# Antibody Fv design against YcgL domain-containing protein CGSHiEE_04830

The target was the YcgL domain-containing protein CGSHiEE_04830 from Haemophilus influenzae.

Target sequence: MLCAIYKSKKKLGSYLYVANREDFSLVPSVLLEHFGKPELVMMFNLLGRKALYNVDCNEVLETIKRQGFYLQIAKQDDGLFNSLSEIK

Starting Fv, with the heavy chain (HC) and light chain (LC) each numbered sequentially: VH: EVQLVESGAEVKKPGSSVKVSCKASGDTFSNYATSWVRQAPGQGLEWMGGIIPSLGITNYAQKFQGRVTITADESTSTAYMELSSLRSEDTAVYYCARRQYERSSRGAKYYGMDVWGQGTTVTVSS VL: QSALTQPASVSGSLGQSVTISCTGSSSDIIFGGVVSWYQQHPGKAPNLMIYDTNRPSGVSNRFSGSKSGNTASLTISGLQAEDEADYYCSSWLFSPGDVFGGGTKLTVL

Predicted structure:
Amino acid sequence: MLCAIYKSKKKLGSYLYVANREDFSLVPSVLLEHFGKPELVMMFNLLGRKALYNVDCNEVLETIKRQGFYLQIAKQDDGLFNSLSEIK
Amino acid sequence: EVQLVESGAEVKKPGSSVKVSCKASGDTFSNYATSWVRQAPGQGLEWMGGIIPSLGITNYAQKFQGRVTITADESTSTAYMELSSLRSEDTAVYYCARRQYERSSRGAKYYGMDVWGQGTTVTVSS
Amino acid sequence: QSALTQPASVSGSLGQSVTISCTGSSSDIIFGGVVSWYQQHPGKAPNLMIYDTNRPSGVSNRFSGSKSGNTASLTISGLQAEDEADYYCSSWLFSPGDVFGGGTKLTVL
Repeated sequence: MLCAIYKSKKKLGSYLYVANREDFSLVPSVLLEHFGKPELVMMFNLLGRKALYNVDCNEVLETIKRQGFYLQIAKQDDGLFNSLSEIK
Repeated sequence: EVQLVESGAEVKKPGSSVKVSCKASGDTFSNYATSWVRQAPGQGLEWMGGIIPSLGITNYAQKFQGRVTITADESTSTAYMELSSLRSEDTAVYYCARRQYERSSRGAKYYGMDVWGQGTTVTVSS
Repeated sequence: QSALTQPASVSGSLGQSVTISCTGSSSDIIFGGVVSWYQQHPGKAPNLMIYDTNRPSGVSNRFSGSKSGNTASLTISGLQAEDEADYYCSSWLFSPGDVFGGGTKLTVL
């Protein structure tokens, strides 16, 4: 399964993963408001052999299947995004 | 204007299952989510799970995972909640509630649950 | 940890104002999501009073919502007898769905 990975200019070190490139329609609008304009970093195969830095690919896959996105939070600024992404 | 009408009260034995229906009538919006919320006697509100039929998304609270099944039939505007392996602690009023959501290039906006069913009393007794 | 904390009860006299608080167990949880307030009279279904800080159509302007830090507040001004009810805050995030506070019983004196 491919996902599209985006970075945040507003929240440096934060990344947003979606199932389809440029499809943010399942991402809560308040999250996008705080994340800012997403900038594409890469397309990534979650079922491939390669790993992501500090990210569990299985967790990302299951989260995208369940809610349509995955938010990777910058460690020094994990307040708002943490509560948006980690509840359940 | 939308109204949610739930199925009638039920008395069940422990170990059995119950299936509650929730029919939307009046004006209906295609972009809605239906939640199931229960309330035991003298207790607070407890979210059980929800469904967004147009997206094929179903979520369950961890406490009910494995015992609850939520489905919907868009052609009849009816949602269903089935709870299996009933215990006396499952005695409660079961509400369905609905919220609008909007999808756009700016993401999904979710509103509060502004339409509630009248509640279905389920009594589990031996 | 993720629970929403409300006082068990509050009271106020007719014509006065009361405020009901809703606090997350950590600073991150409540105010990343949308906080809503519900009123429930005995034997009735809950009724949406406040969504985020907005008042739905048909809800009296005596009801207002606010938030600051990890606390949301429902303020009811000009208390009337029919305001006597249970009040629940909730936070909605797409997953895991709603998290409800324990509820606050408002008594009008």

All structures and outcomes came from comparing computer-predicted interfaces, and none was measured.

## CDR-L1 and the heavy-chain loops

Trial 1 combined HC R106E in CDR-H3 with LC D28V/G32Y in CDR-L1. The starting design, which served as the first template, had no reliably predicted pose from which to read contacts. Computed binding stayed about level. Reversing a charge and adding nonpolar bulk left the placement uncertain.

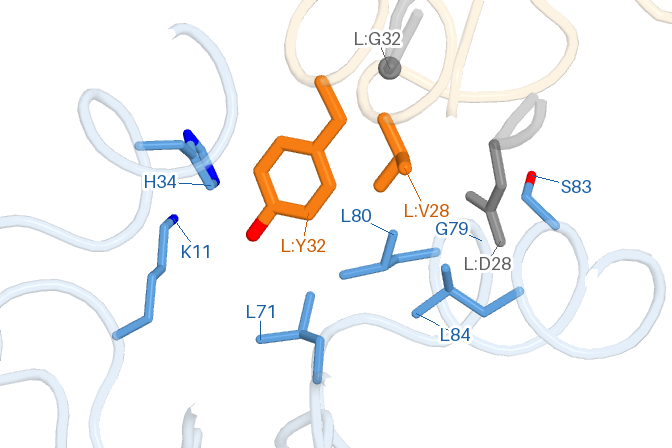
LC D28V/G32Y near target H34, L80 and L84, with old side chains in gray, new ones in orange and target residues in blue. Here and below, any dashes link polar atoms that lie close in one sampled model; the text counts only contacts that most of the models share.

Trial 2 applied HC R106K and LC D28L/G32Y to the same template, this time preserving the positive charge. The ranking again hardly moved, and with no trustworthy pose there were no contacts to interpret. Neither set was kept.

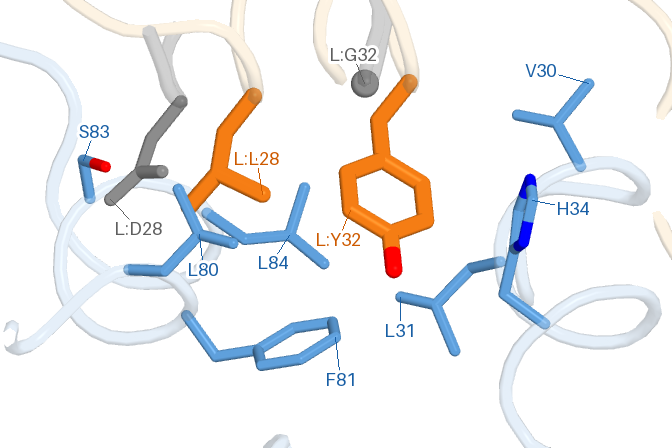
LC D28L/G32Y near target V30, H34 and L80, with the old binder overlaid on the new pose.

Trial 3 made HC I57L/T58E/A108I across CDR-H2 and CDR-H3, also without known contacts beforehand. Computed binding went up sharply, and this design became the template. In the pose that emerged, HC L57 rested against target L26 and Q67, and HC E58 formed a backbone-to-backbone hydrogen bond with target R66. HC I108 lay against target L26, V27 and P28, while its main chain hydrogen-bonded to that of target V27 and S29. Covering this nonpolar stretch probably helped anchor the Fv, although no substitution was tested alone.

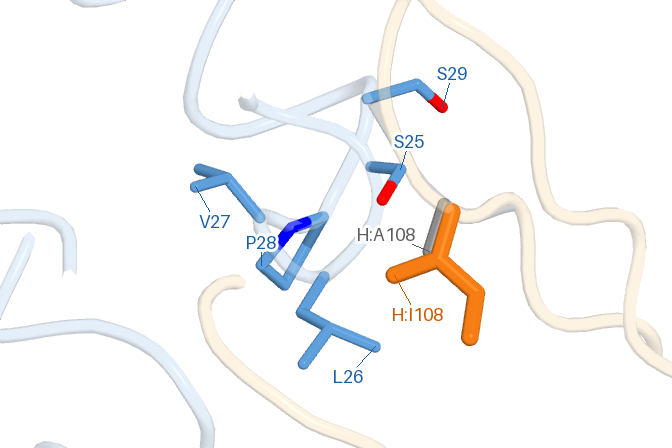
HC A108I beside target residues S25 through S29.

## The light chain around target P28 and V30

Trial 4 introduced LC S95T in CDR-L3, where serine had only grazed target P28. The design ranked worse and was dropped. Threonine brushed target P28, Q67 and F69 in a shifted pose. Some packing appeared elsewhere, but LC D28 lost its hydrogen bond to target L80 and LC L93 left target L84. The extra methyl group may have forced a less favorable fit.

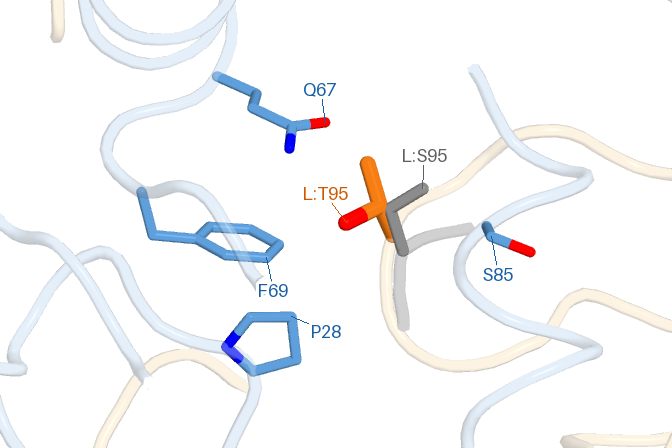
LC S95T with target P28, Q67, F69 and S85.

Trial 5 tested LC V34I in CDR-L1, at a valine in faint contact with target V30. Computed binding went down, so valine stayed. Isoleucine engaged target V30 no more closely, and despite gains elsewhere, HC I108 came away from target P28 and LC F94 from target L31. The larger side chain seemingly disturbed the interface without a local benefit.

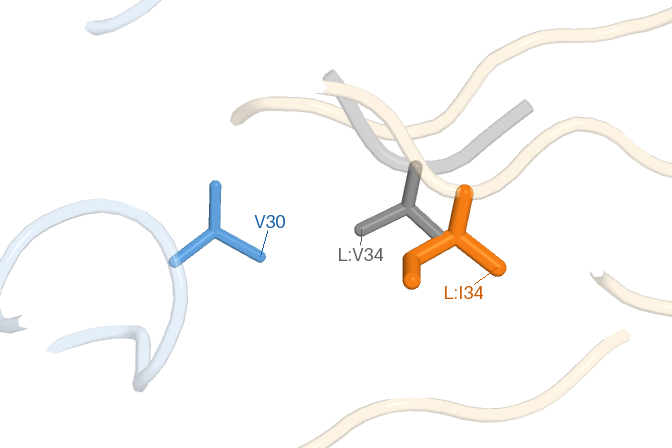
LC V34I next to target V30.

## CDR-H2, CDR-H3 and their light-chain partners

Trial 6 joined HC E58T/I108A to LC V34I/V35Y. HC E58 had bonded to the backbone of target R66, and HC I108 had covered target L26 to P28. LC V34 had skimmed target V30, while LC V35 had no stable partner.

The variant ranked worse and was discarded. In an altered pose, HC T58 lost the hydrogen bond, and HC A108 kept its backbone bonds but packed only against target L26. LC I34 now pressed on target V30, and LC Y35 found no partner. Reduced heavy-chain contact was a plausible cause, but LC V34I had also hurt alone.

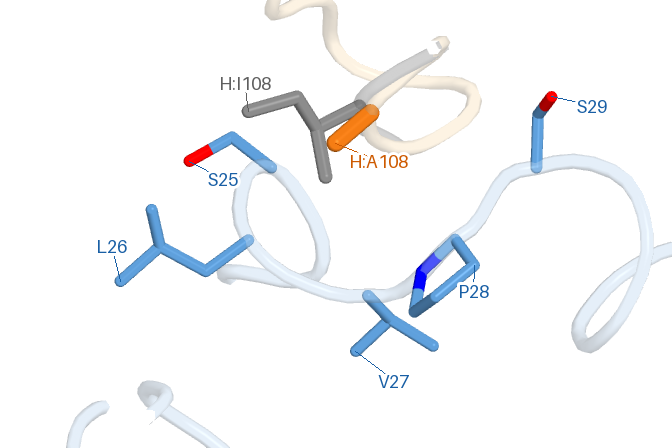
HC I108A alongside target L26, V27 and P28.

Trial 7 paired HC G56W/R106L with LC D28I. HC G56 had lightly touched target K65 and R66, as HC R106 had target S29 and L32. LC D28 had leaned on target L80 and hydrogen-bonded to its backbone.

Computed binding fell, leaving the template unchanged. HC W56 and L106 made only glancing contacts, and LC I28 met target I87. The pose moved, separating HC L57, E58 and I108 from target L26, R66 and P28, respectively. Those losses probably mattered, but could not be assigned to one substitution.

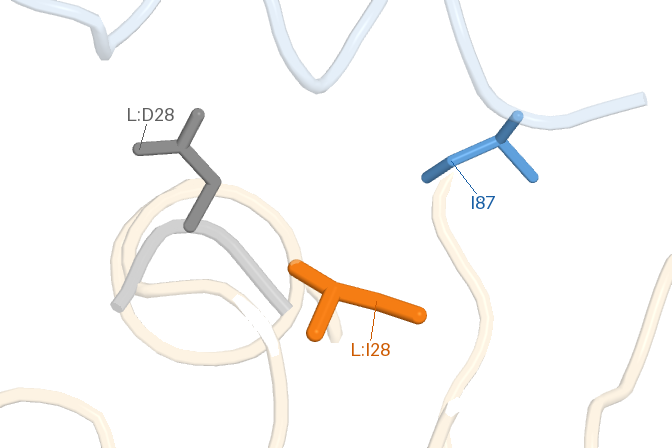
LC D28I and target I87, with the old binder superimposed on the new pose.

## CDR-L1 and the target helix at V30

Trial 8 placed LC I29P at a position with no persistent target contact. It ranked better and became the template. Proline made no lasting contact either, and LC D28 lost its hold on target L80, so the contacts did not explain the gain. Proline restricts the backbone and may have favored a useful loop shape.

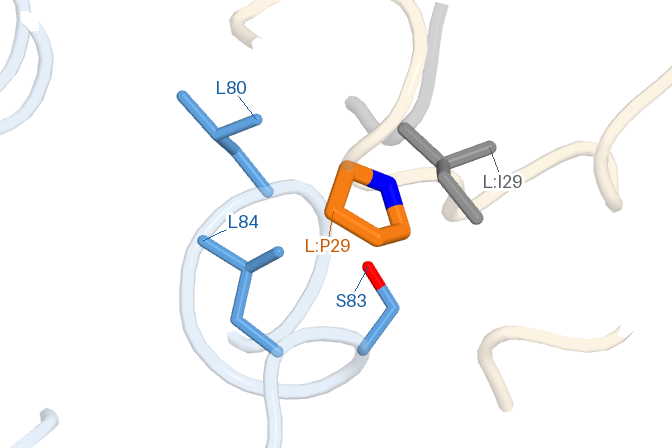
LC I29P with target L80, S83 and L84.

Trial 9 tried LC G33L, where glycine had just reached target V30. Computed binding was essentially unchanged, and the substitution was not kept. Leucine found no steady partner, and new contacts in the shifted pose, including a hydrogen bond from HC N59 to target Q67, brought no net advantage.

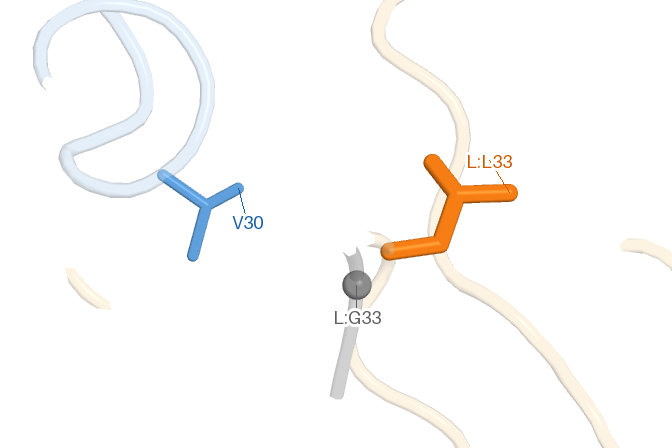
LC G33L and target V30.

Trial 10 made LC I30L/G33L/G97L/D98W across CDR-L1 and CDR-L3. Of the old residues, only LC G33 had a steady, if faint, contact, with target V30. The design ranked slightly better and was adopted as the template.

With the pose rearranged, LC L33 nestled against target V30 and H34, LC L30 grazed target L31, and the existing LC W92 settled on target P28 and L31. LC L97 and W98 had no consistent contacts. Nonpolar packing along the helix may have supplied the small gain. Since LC G33L alone had been neutral, any benefit from it apparently depended on the accompanying substitutions.

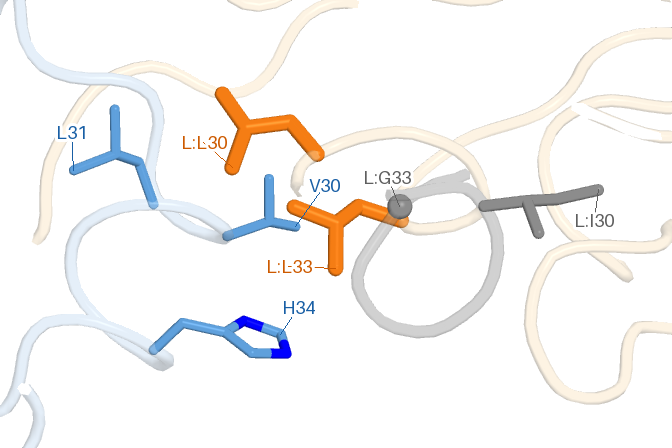
LC I30L/G33L with target V30, L31 and H34.

Trial 11 tested LC V34T, at a valine that by now sat firmly against target V30. Computed binding went down, and valine was retained. Threonine lost that contact, LC L33 also left target V30, and LC W92 left target L31. Threonine resembles valine in shape, so its hydroxyl likely suited this nonpolar patch poorly. Together with trial 5, this suggested that both size and polarity mattered here.

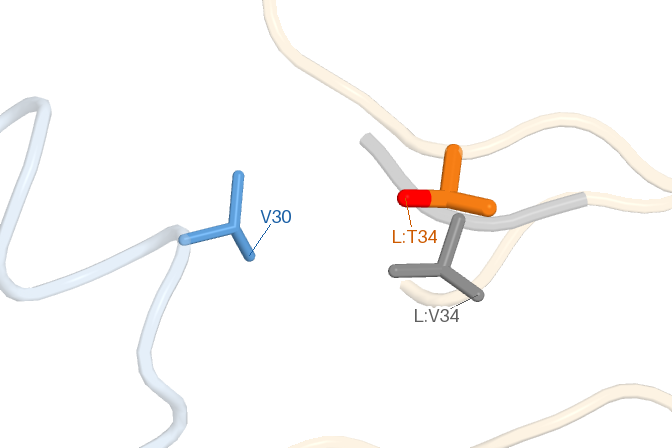
LC V34T near target V30.

## CDR-H3 and CDR-L3

Trial 12 introduced HC G107M, where glycine had lightly contacted target F24, S25, V27, S29 and L32. The design ranked far worse and was rejected. The Fv could no longer be placed reliably. Most likely, a loop lying so close to the target had no room for methionine, or needed a backbone conformation that favors glycine.

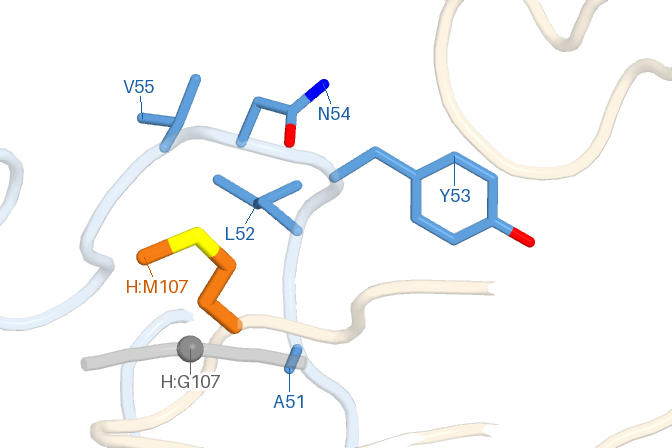
HC G107M with target A51 through V55, the old binder overlaid on the new pose.

Trial 13 restored starting residues through HC E58T/I108A and LC P29I. In the template, HC E58 had bonded to target R66, HC I108 had spanned target L26 to P28, and LC P29 had no stable contact. Computed binding dropped steeply, and the template stood.

As in trial 6, HC T58 lost the backbone bond, while HC A108 kept its own but gave up packing on target V27 and P28. LC I29 remained unengaged, and LC L33 left target V30. The result supported keeping the template's residues as a group, probably for both packing and loop shape.

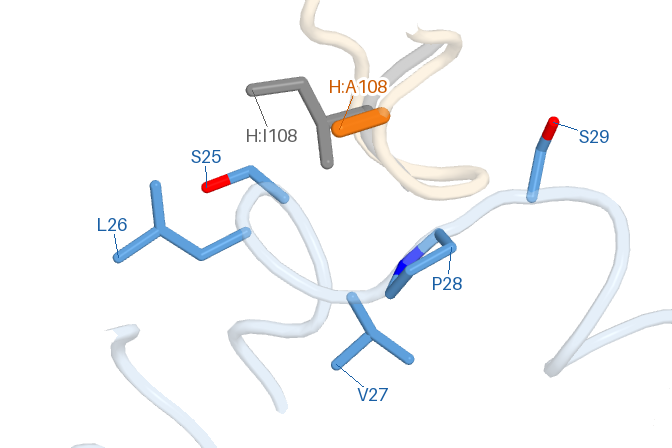
HC I108A with the target segment from S25 to S29.

Trial 14 made LC F94Y in CDR-L3, where phenylalanine had lain against target L71 and I73. It ranked slightly better and was carried forward. The pose shifted, tyrosine only brushed target L84 and I87, and LC P96 lost its packing on target Q67. These contacts did not account for the small improvement.

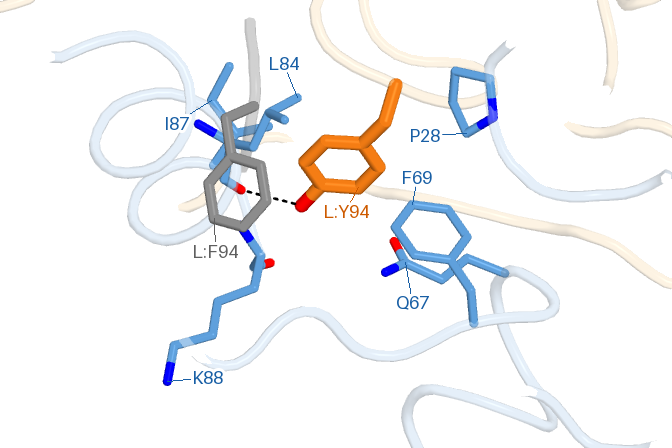
LC F94Y near target F69, L84 and I87, with the old binder superimposed on the new pose.

## The whole interface

The trial 14 design was the best overall and ranked far better than the start, with a moderately confident predicted interface. It carried HC I57L/T58E/A108I and LC I29P/I30L/G33L/F94Y/G97L/D98W.

Final sequence: VH: EVQLVESGAEVKKPGSSVKVSCKASGDTFSNYATSWVRQAPGQGLEWMGGIIPSLGLENYAQKFQGRVTITADESTSTAYMELSSLRSEDTAVYYCARRQYERSSRGIKYYGMDVWGQGTTVTVSS VL: QSALTQPASVSGSLGQSVTISCTGSSSDPLFGLVVSWYQQHPGKAPNLMIYDTNRPSGVSNRFSGSKSGNTASLTISGLQAEDEADYYCSSWLYSPLWVFGGGTKLTVL

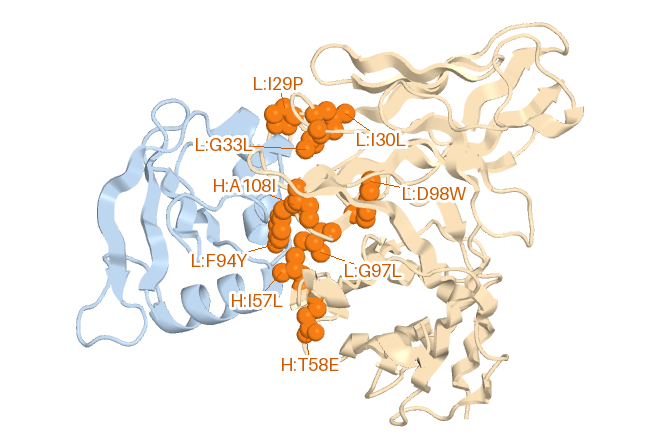
The final complex, with the target in pale blue, the binder in pale orange and side chains that differ from the start as orange spheres.

The predictions favored nonpolar coverage of target L26 to V30, supported by backbone hydrogen bonds. Aliphatic HC L57 and I108 covered the L26 end, while LC L33 and aromatic LC W92 met the V30 end. Polar contacts flanked this core, with HC R103 bonding to target S25, and HC E58 and N59 to target R66. The HC E58 bond used its backbone, so a need for negative charge was not established.

The predictions also favored glycine at HC 107, proline at LC 29, valine at LC 34, serine at LC 95 and, slightly, tyrosine at LC 94. They argued against bulk at HC 107, a larger or more polar residue at LC 34, and combinations that loosened the heavy chain's hold on target L26 to P28 and R66.